User: A methionine on a target helix sits among aromatic and aliphatic side chains from a 63-residue minibinder. The target is a Nocardioides enzyme of the mycothiol-dependent maleylpyruvate isomerase family, possibly just one domain of it.

Target sequence: MLPTDPAERHRAVAATFTGLVEGAGDWEAPAPVDGWAARDVVDHLTTWFPSFVHAGSPYGWTRRQQASVDPVAAWREQCAAVQLLLDDPAQAESPFMHPQVGAARLDEAVDRFYTADVFMHSWDLARATGQTVDLDADFAADLLAGMRPIEEMLRASGQYGPAVPVAPEAGPVEQLMGFIGRDPS

Starting binder: QKMTLKELFSLSKEELEKMSKEEIYEFFKNYLIEKFGEADEEDIQYYIMVFYILMFWLYEIKQ

Computed backbone of the complex, before any changes:
């Protein structure tokens, strides 16, 4: 079971991804995202979030590492920056006032948008690099339950391809991955 | 105001900036009524939030 506190949940989810990053042997291997190699999973996770944080708060960080050059260093830098923000109550509990996304606590915004992204992309990195990953089934079920009502929006955005059918008795992780367009078989 | 969901997601950043907050609100209110038969304020705000994060990804980073 993953923690319910945003800072502790992110720590656990990021630790799983860090293990995959450190165990990866071939960063050029194709990932389950069309057109991506394993390094592109890290590039995605390290590129979009720092500017997103800065757009809604006085916080953010300058990326010094690039996943195109060194995906391990890039992830370590990102992981440290996000956790440092979450572990400081003055930052974590501060308002996140994104001009388009609206208001939240900063730690809630991380949990809602970034931690979930890291969780789902852990599956992608594991598949790309030939590793196994044990993703939390209850958290997968929670994410899927939240995503089902907005499915039409997700598909219309072009961010998520068509759902991949899974067996009716498939576990929550397999159901989530099929829903977001991955073939879990 | 008879824009489809796909047309909304096809807007450029500049085109989206020309839409008022009220137009976006009314779009999602009407969308929810059509899809679910009702639209409470919490759901409207949730769909608007999701829309803007997806548009942020479309405009600012690779898919």
């Amino acid at each position: 079971m993953l923690p319910t506190d945003p800072a502790e949940r992110h720590r656990a989810v990021a630790a799983t991804f860090t293990g995959l990053v450190e165990g990866a042997g071939d960063w050029e291997a194709p990932a389950p995202v069309d057109g991506w190699a394993a390094r592109d999973v890290v590039d995605h996770l390290t590129t979009w979030f720092p500017s997103f944080v800065h757009a809604g708060s006085p916080y953010g960080w300058t990326r010094r590492q690039q996943a195109s050059v060194d995906p391990v260093a890039a992830w370590r830098e990102q992981c440290a920056a996000v956790q440092l923000l979450l572990d400081d109550p003055a930052q974590a509990e501060s308002p996140f006032m994104h001009p388009q996304v609206g208001a939240a606590r900063l730690d809630e915004a991380v949990d809602r948008f970034y931690t979930a992204d890291v969780f789902m992309h852990s599956w992608d990195l594991a598949r790309a690099t030939g590793q196994t990953v044990d993703l939390d089934a209850d958290f997968a079920a929670d994410l899927l339950a939240g995503m089902r009502p907005i499915e039409e929006m997700l598909r219309a955005s072009g961010q998520y391809g068509p759902a991949v059918p899974v067996a009716p008795e498939a576990g929550p992780v397999e159901q989530l991955m099929g829903f977001i367009g991955r073939d879990p078989s | 105001q008879k824009m489809t969901l796909k047309e909304l997601f096809s807007l450029s950043k500049e085109e989206l900036e020309k839409m008022s907050k009220e137009e976006i609100y009314e779009f999602f209110k009407n969308y929810l009524i059509e899809k679910f038969g009702e639209a409470d304020e919490e759901d409207i705000q949730y769909y608007i939030m999701v829309f803007y994060i997806l548009m942020f990804w479309l405009y600012e980073i690779k898919q």

How should I read the effects of changing this binder?

Expert: Structures and effects on binding alike come from a prediction model, so they are presumably fair estimates, but none is measured. That methionine is the target's Met153. Each step is compared with the current lead, the best design so far. Replaced residues are the binder's, and their contact partners are the target's.

User: The first step changes isoleucine 53 to valine and tryptophan 57 to methionine, both in helix 4. Ile53 packs against Phe52 and Phe113, and Trp57 against Trp48 and Gln159. What happens?

Expert: The pair is expected to enhance affinity and becomes the current lead. Both keep their partners, while Val53 adds Trp48 and Met57 adds His44. Smaller side chains may let the helix settle better, though neither earns separate credit.

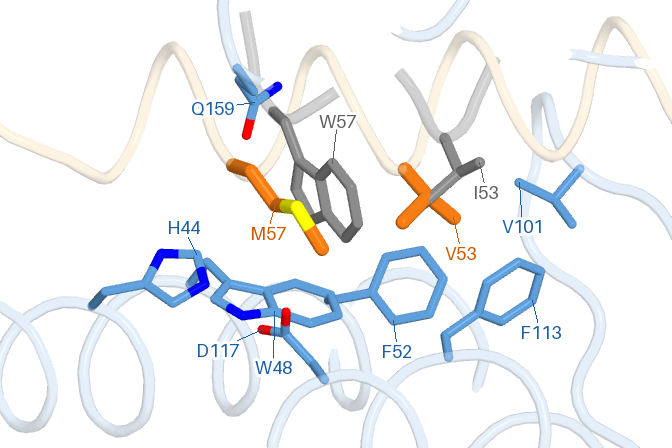
Isoleucine 53 to valine and tryptophan 57 to methionine near His44, Trp48 and Phe52, with old side chains gray, new ones orange and target residues blue. Here and below, any dashes link polar atoms that lie close in one sampled model; some don't hold up in repeat predictions, and the text doesn't count them.

User: What about leucine 5 to aspartate, lysine 21 to serine, phenylalanine 28 to isoleucine and phenylalanine 51 to methionine? Leu5 contacts Glu152, Met153 and Ala156, and Lys21 hydrogen-bonds to Pro99's backbone. Phe28 rests on Met153, which Phe51 grazes.

Expert: A large predicted loss follows, and the binder cannot be placed reliably. Putting a negative charge beside Met153 and Glu152 is a plausible cause, but it is not isolated.

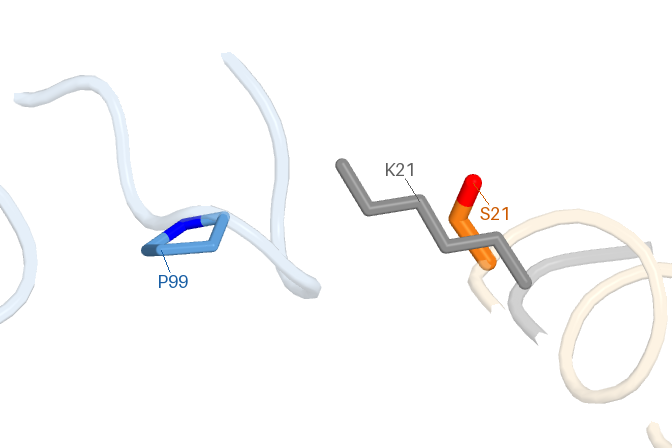
Lysine 21 to serine near Pro99, with the variant overlaid on the earlier pose.

User: And lysine 6 to tryptophan with methionine 49 to isoleucine? Lys6 brushes Ala156, while Met49 lies against Val101 and Phe113.

Expert: Predicted affinity hardly moves, so the lead stays. Ile49 keeps the same partners, and Trp6 settles on Glu152 and Ala156 without evident benefit.

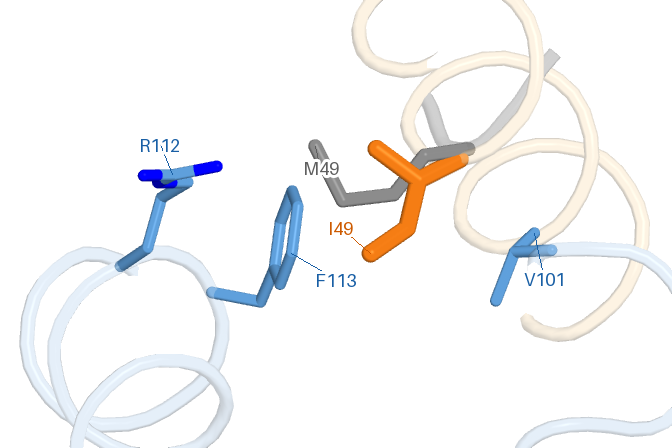
Methionine 49 to isoleucine near Val101, Arg112 and Phe113.

User: Take isoleucine 48 to leucine and leucine 58 to asparagine. Ile48 skims Gln100, and Leu58 leans on Gln159.

Expert: No real change is predicted. Leu48 remains peripheral. Asn58 hydrogen-bonds to Gln159 and Ser157's backbone, perhaps only offsetting a lost backbone bond from binder Leu54 to Gln159.

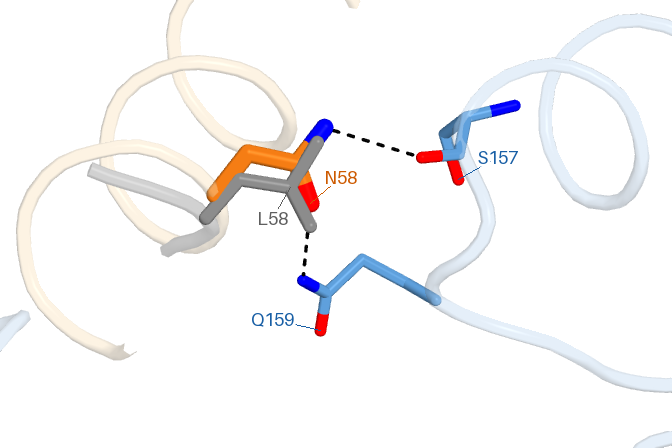
Leucine 58 to asparagine near Ser157 and Gln159.

User: How does methionine 49 to leucine fare, again at the contact with Val101 and Phe113?

Expert: It is expected to leave affinity level. Leu49 preserves that packing, suggesting the spot accepts several aliphatic shapes.

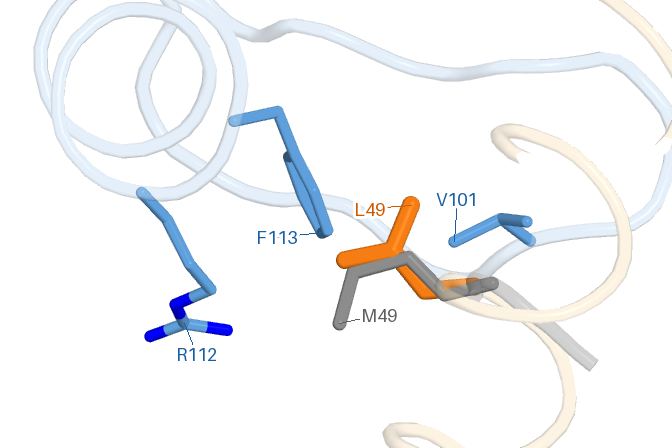
Methionine 49 to leucine near Val101, Arg112 and Phe113.

User: In helix 3, Tyr31 packs against Glu152 and hydrogen-bonds to it. What does tyrosine 31 to glutamate do?

Expert: It is expected to reduce affinity. Both interactions disappear, and Glu31 sits close to the like charge of Glu152, which probably repels it.

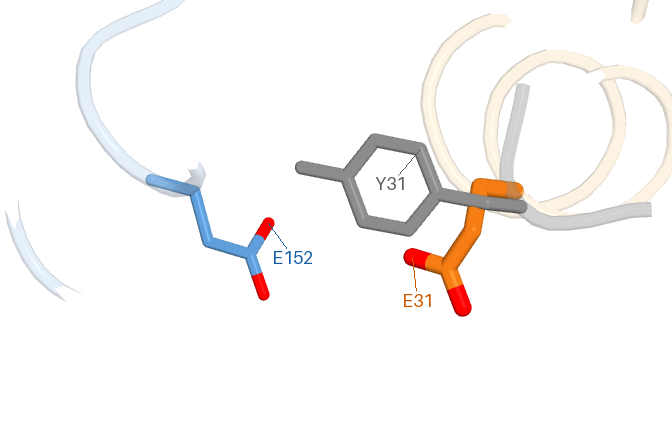
Tyrosine 31 to glutamate near Glu152.

User: What of isoleucine 61 to arginine? Ile61, in the binder's tail, rests against His44.

Expert: This brings a predicted gain and becomes the current lead. Arg61 only brushes Trp36 and Gln159, while binder Gln45 gains a hydrogen bond to Gly102's backbone. These contacts offer no clear explanation.

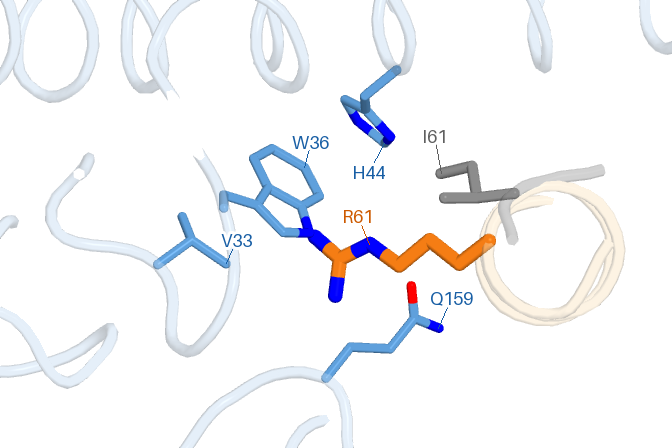
Isoleucine 61 to arginine near Trp36, His44 and Gln159.

User: Now phenylalanine 28 to isoleucine with arginine 61 to glutamate, altering the packing on Met153 and those light contacts with Trp36 and Gln159?

Expert: Expected affinity is about the same. Ile28 largely withdraws from Met153, while Glu61 hydrogen-bonds to His44 and Gln159. The effects may cancel, but position 61 does not seem to require positive charge.

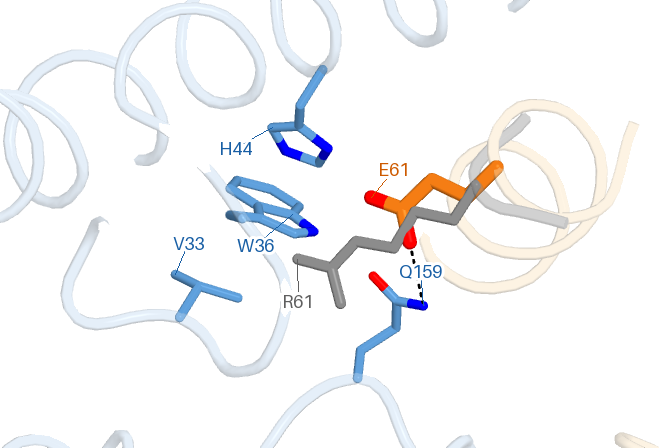
Arginine 61 to glutamate near Trp36, His44 and Gln159.

User: Consider lysine 21 to arginine and lysine 35 to arginine. Lys21 now just grazes Pro99, and Lys35 forms a salt bridge with Glu152.

Expert: The prediction is essentially unchanged. Arg35 retains the bridge, as its charge would suggest. Arg21 bonds to Pro99's backbone and meets Gln100, but binder Gln45 loses its bond to Gly102.

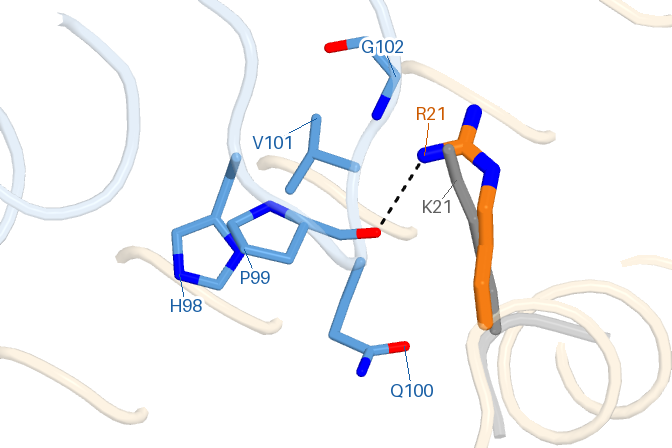
Lysine 21 to arginine near Pro99 and Gln100.

User: What about isoleucine 24 to serine, tyrosine 46 to tryptophan, tyrosine 52 to threonine and arginine 61 to asparagine? Ile24 skims Gln100, Tyr46 contacts Arg112, Tyr52 covers His98, Gln100 and Val101, and Arg61 brushes Trp36 and Gln159.

Expert: Together they give a predicted loss. Ser24 bonds to Gln100, Asn61 bonds to His44, and Trp46 adds Phe113, but Thr52 no longer reaches Gln100. A small polar residue may fill that space poorly, although any of the replacements could be responsible.

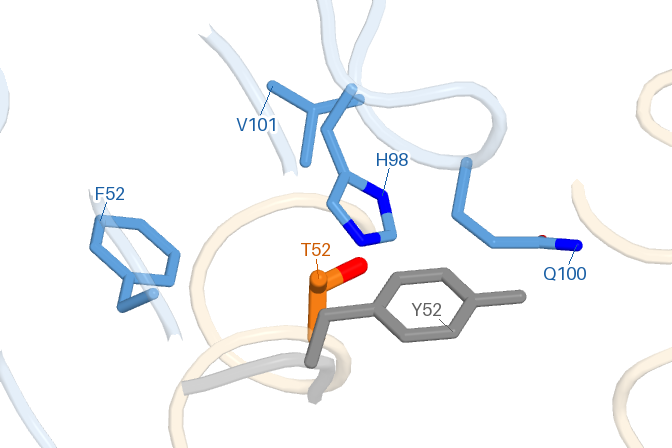
Tyrosine 52 to threonine near the target's Phe52, His98, Gln100 and Val101.

User: And leucine 58 to glutamine, where the leucine leans on Gln159?

Expert: Neither gain nor loss is predicted. Gln58 makes only glancing contact with Ser157 and Gln159, so this position probably contributes little.

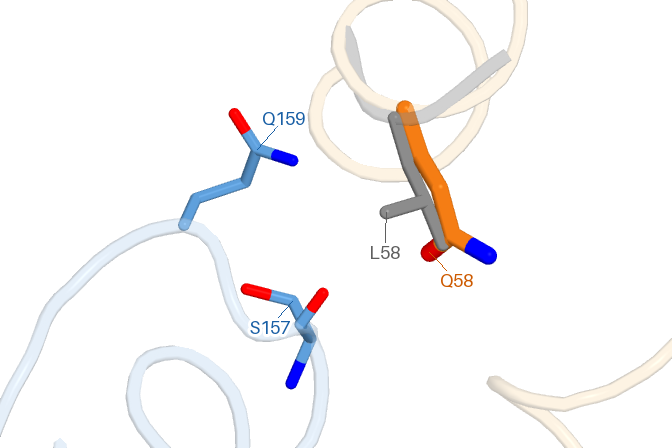
Leucine 58 to glutamine near Ser157 and Gln159.

User: Along helix 4, take isoleucine 48 to methionine, tyrosine 52 to leucine, phenylalanine 56 to threonine and glutamate 60 to alanine. Ile48 contacts Val101, and Tyr52 covers His98, Gln100 and Val101. Phe56 meets Ser51, Phe52, Ala55 and His98, while Glu60 lies against Thr47 and Trp48.

Expert: The combination is expected to enhance affinity and is carried forward. Met48 and Ala60 keep their partners. Leu52 trades Gln100 for the target's Phe52 and Phe96, and Thr56 sits against Trp48, Ser51 and Phe52. The backbones of binder Leu16 and Met19 also gain hydrogen bonds to Gln100. Trimming bulky rings may allow a closer fit to this aromatic surface, but the credit belongs to the group.

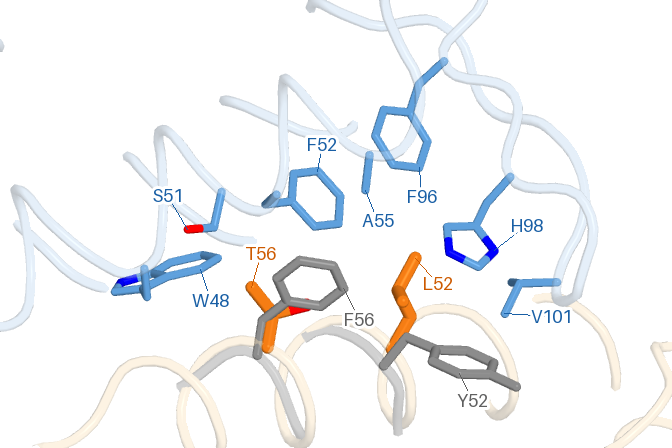
Phenylalanine 56 to threonine and tyrosine 52 to leucine near the target's Trp48, Phe52, Phe96 and His98.

User: What follows from phenylalanine 9 to arginine with methionine 57 to valine? Phe9 covers Met153, Ala156 and Ser157, and Met57 spans His44, Trp48 and Gln159.

Expert: They are expected to reduce affinity sharply. Arg9 retains only Ala156, which binder Leu5 stops touching, and Val57 falls short of Gln159. The charge may disrupt the nonpolar cluster around Met153, though the shorter valine could also matter.

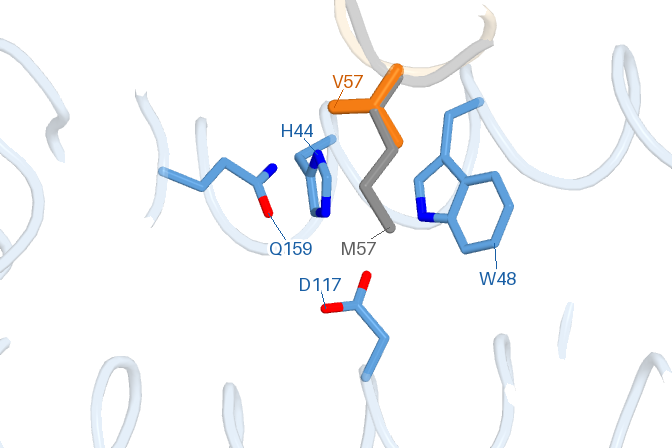
Methionine 57 to valine near His44, Trp48 and Gln159.

User: How about phenylalanine 28 to histidine, phenylalanine 36 to lysine, tyrosine 46 to phenylalanine and threonine 56 to isoleucine? Phe28 rests on Met153, Phe36 grazes Pro149, Tyr46 meets Arg112 and Phe113, and Thr56 contacts Trp48, Ser51 and Phe52.

Expert: Predicted affinity holds steady. His28, Phe46 and Ile56 preserve the packing, which may be why, and Lys36 finds no stable partner. Binder Lys35 swaps its Glu152 salt bridge for a bond to Pro149's backbone, so that bridge looks replaceable.

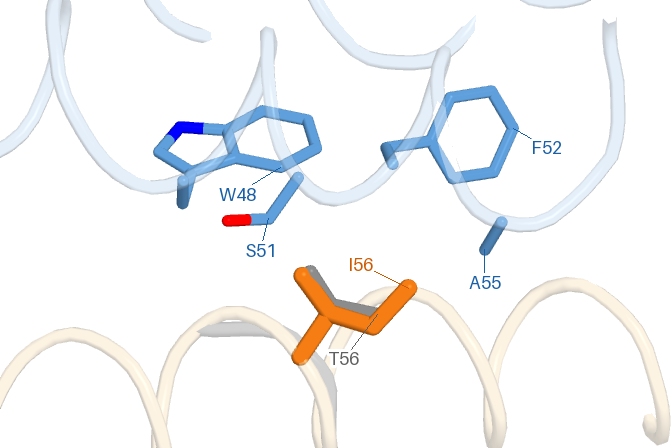
Threonine 56 to isoleucine near Trp48, Ser51 and Phe52.

User: And leucine 16 to isoleucine with leucine 58 to glutamine? Leu16 bonds to Gln100 through its backbone, and Leu58 now only skims Ser157 and Gln159.

Expert: Little difference is expected. Ile16 keeps the backbone bond, which needs no particular side chain. Gln58 bonds to Ser157's backbone, perhaps gaining no more than water would offer.

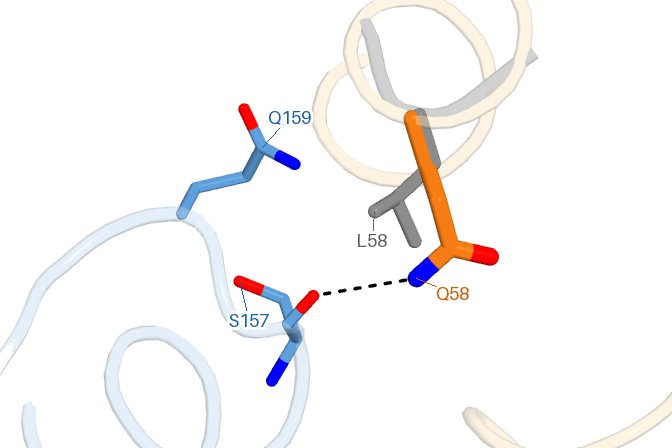
Leucine 58 to glutamine near Ser157 and Gln159.

User: What does leucine 5 to asparagine do? In helix 1, Leu5 packs against Glu152, Met153 and Ala156.

Expert: The predicted loss is large. Asn5 makes no lasting contact with the target. Since aspartate here also featured in a large predicted loss, the position likely needs a hydrophobic side chain.

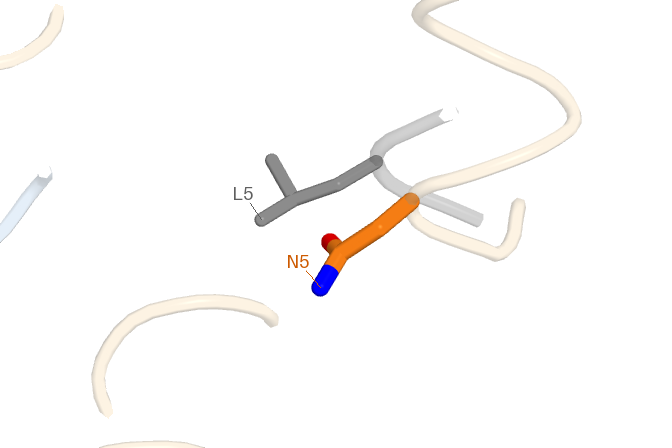
Leucine 5 to asparagine, with the old binder overlaid on the new pose and no target residue near enough to draw.

User: And lysine 21 to phenylalanine, with the lysine now lying against Gln100 and Val101?

Expert: Affinity is expected to stay much the same. Phe21 keeps both partners, suggesting that a ring can substitute for lysine's hydrocarbon stem.

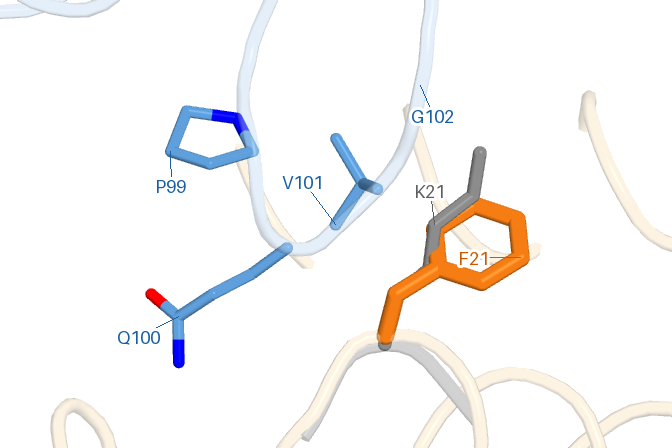
Lysine 21 to phenylalanine near Gln100 and Val101.

User: Which design is best overall?

Expert: The current lead, which carries the binder's new Met48, Leu52, Val53, Thr56, Met57, Ala60 and Arg61. It shows a large predicted gain over the start, with a confidently modelled interface.

Final binder: QKMTLKELFSLSKEELEKMSKEEIYEFFKNYLIEKFGEADEEDIQYYMMVFLVLMTMLYARKQ

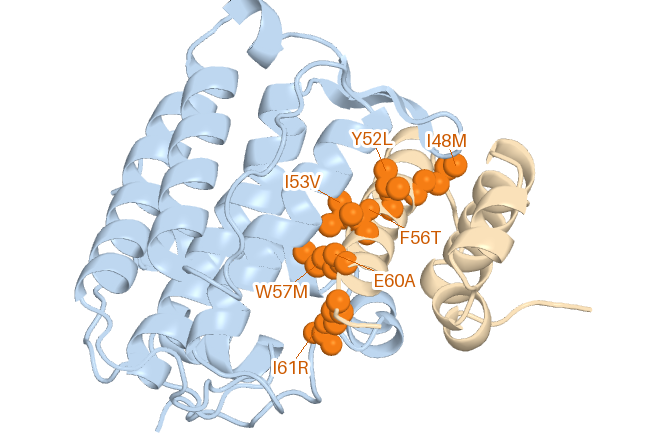
The whole final complex, with the target pale blue, the binder pale orange and the side chains that differ from the start as orange spheres.

User: So what does this target want from a binder?

Expert: The predictions favor a hydrophobic cover around the target's Met153, supplied by binder Leu5, Phe9, Phe28, Tyr47, Val50 and Leu54. Leu5 has the clearest support, while Tyr47, Val50 and Leu54 are judged by contacts alone. Beside the target's Glu152, they favor binder Tyr31, which both packs and hydrogen-bonds.

Against the target's aromatic Trp48, Phe52, Phe96 and Phe113, they favor modest, mostly aliphatic side chains at binder positions 49, 52, 53, 56 and 60, with a flexible methionine at 57. Arginine is preferred to isoleucine at binder position 61, while 21 and 58 tolerate variety.

They argue against polar residues at binder position 5, negative charge facing Glu152, and pairing arginine at 9 with valine at 57. Extra hydrogen bonds at the rim seldom bring a predicted gain.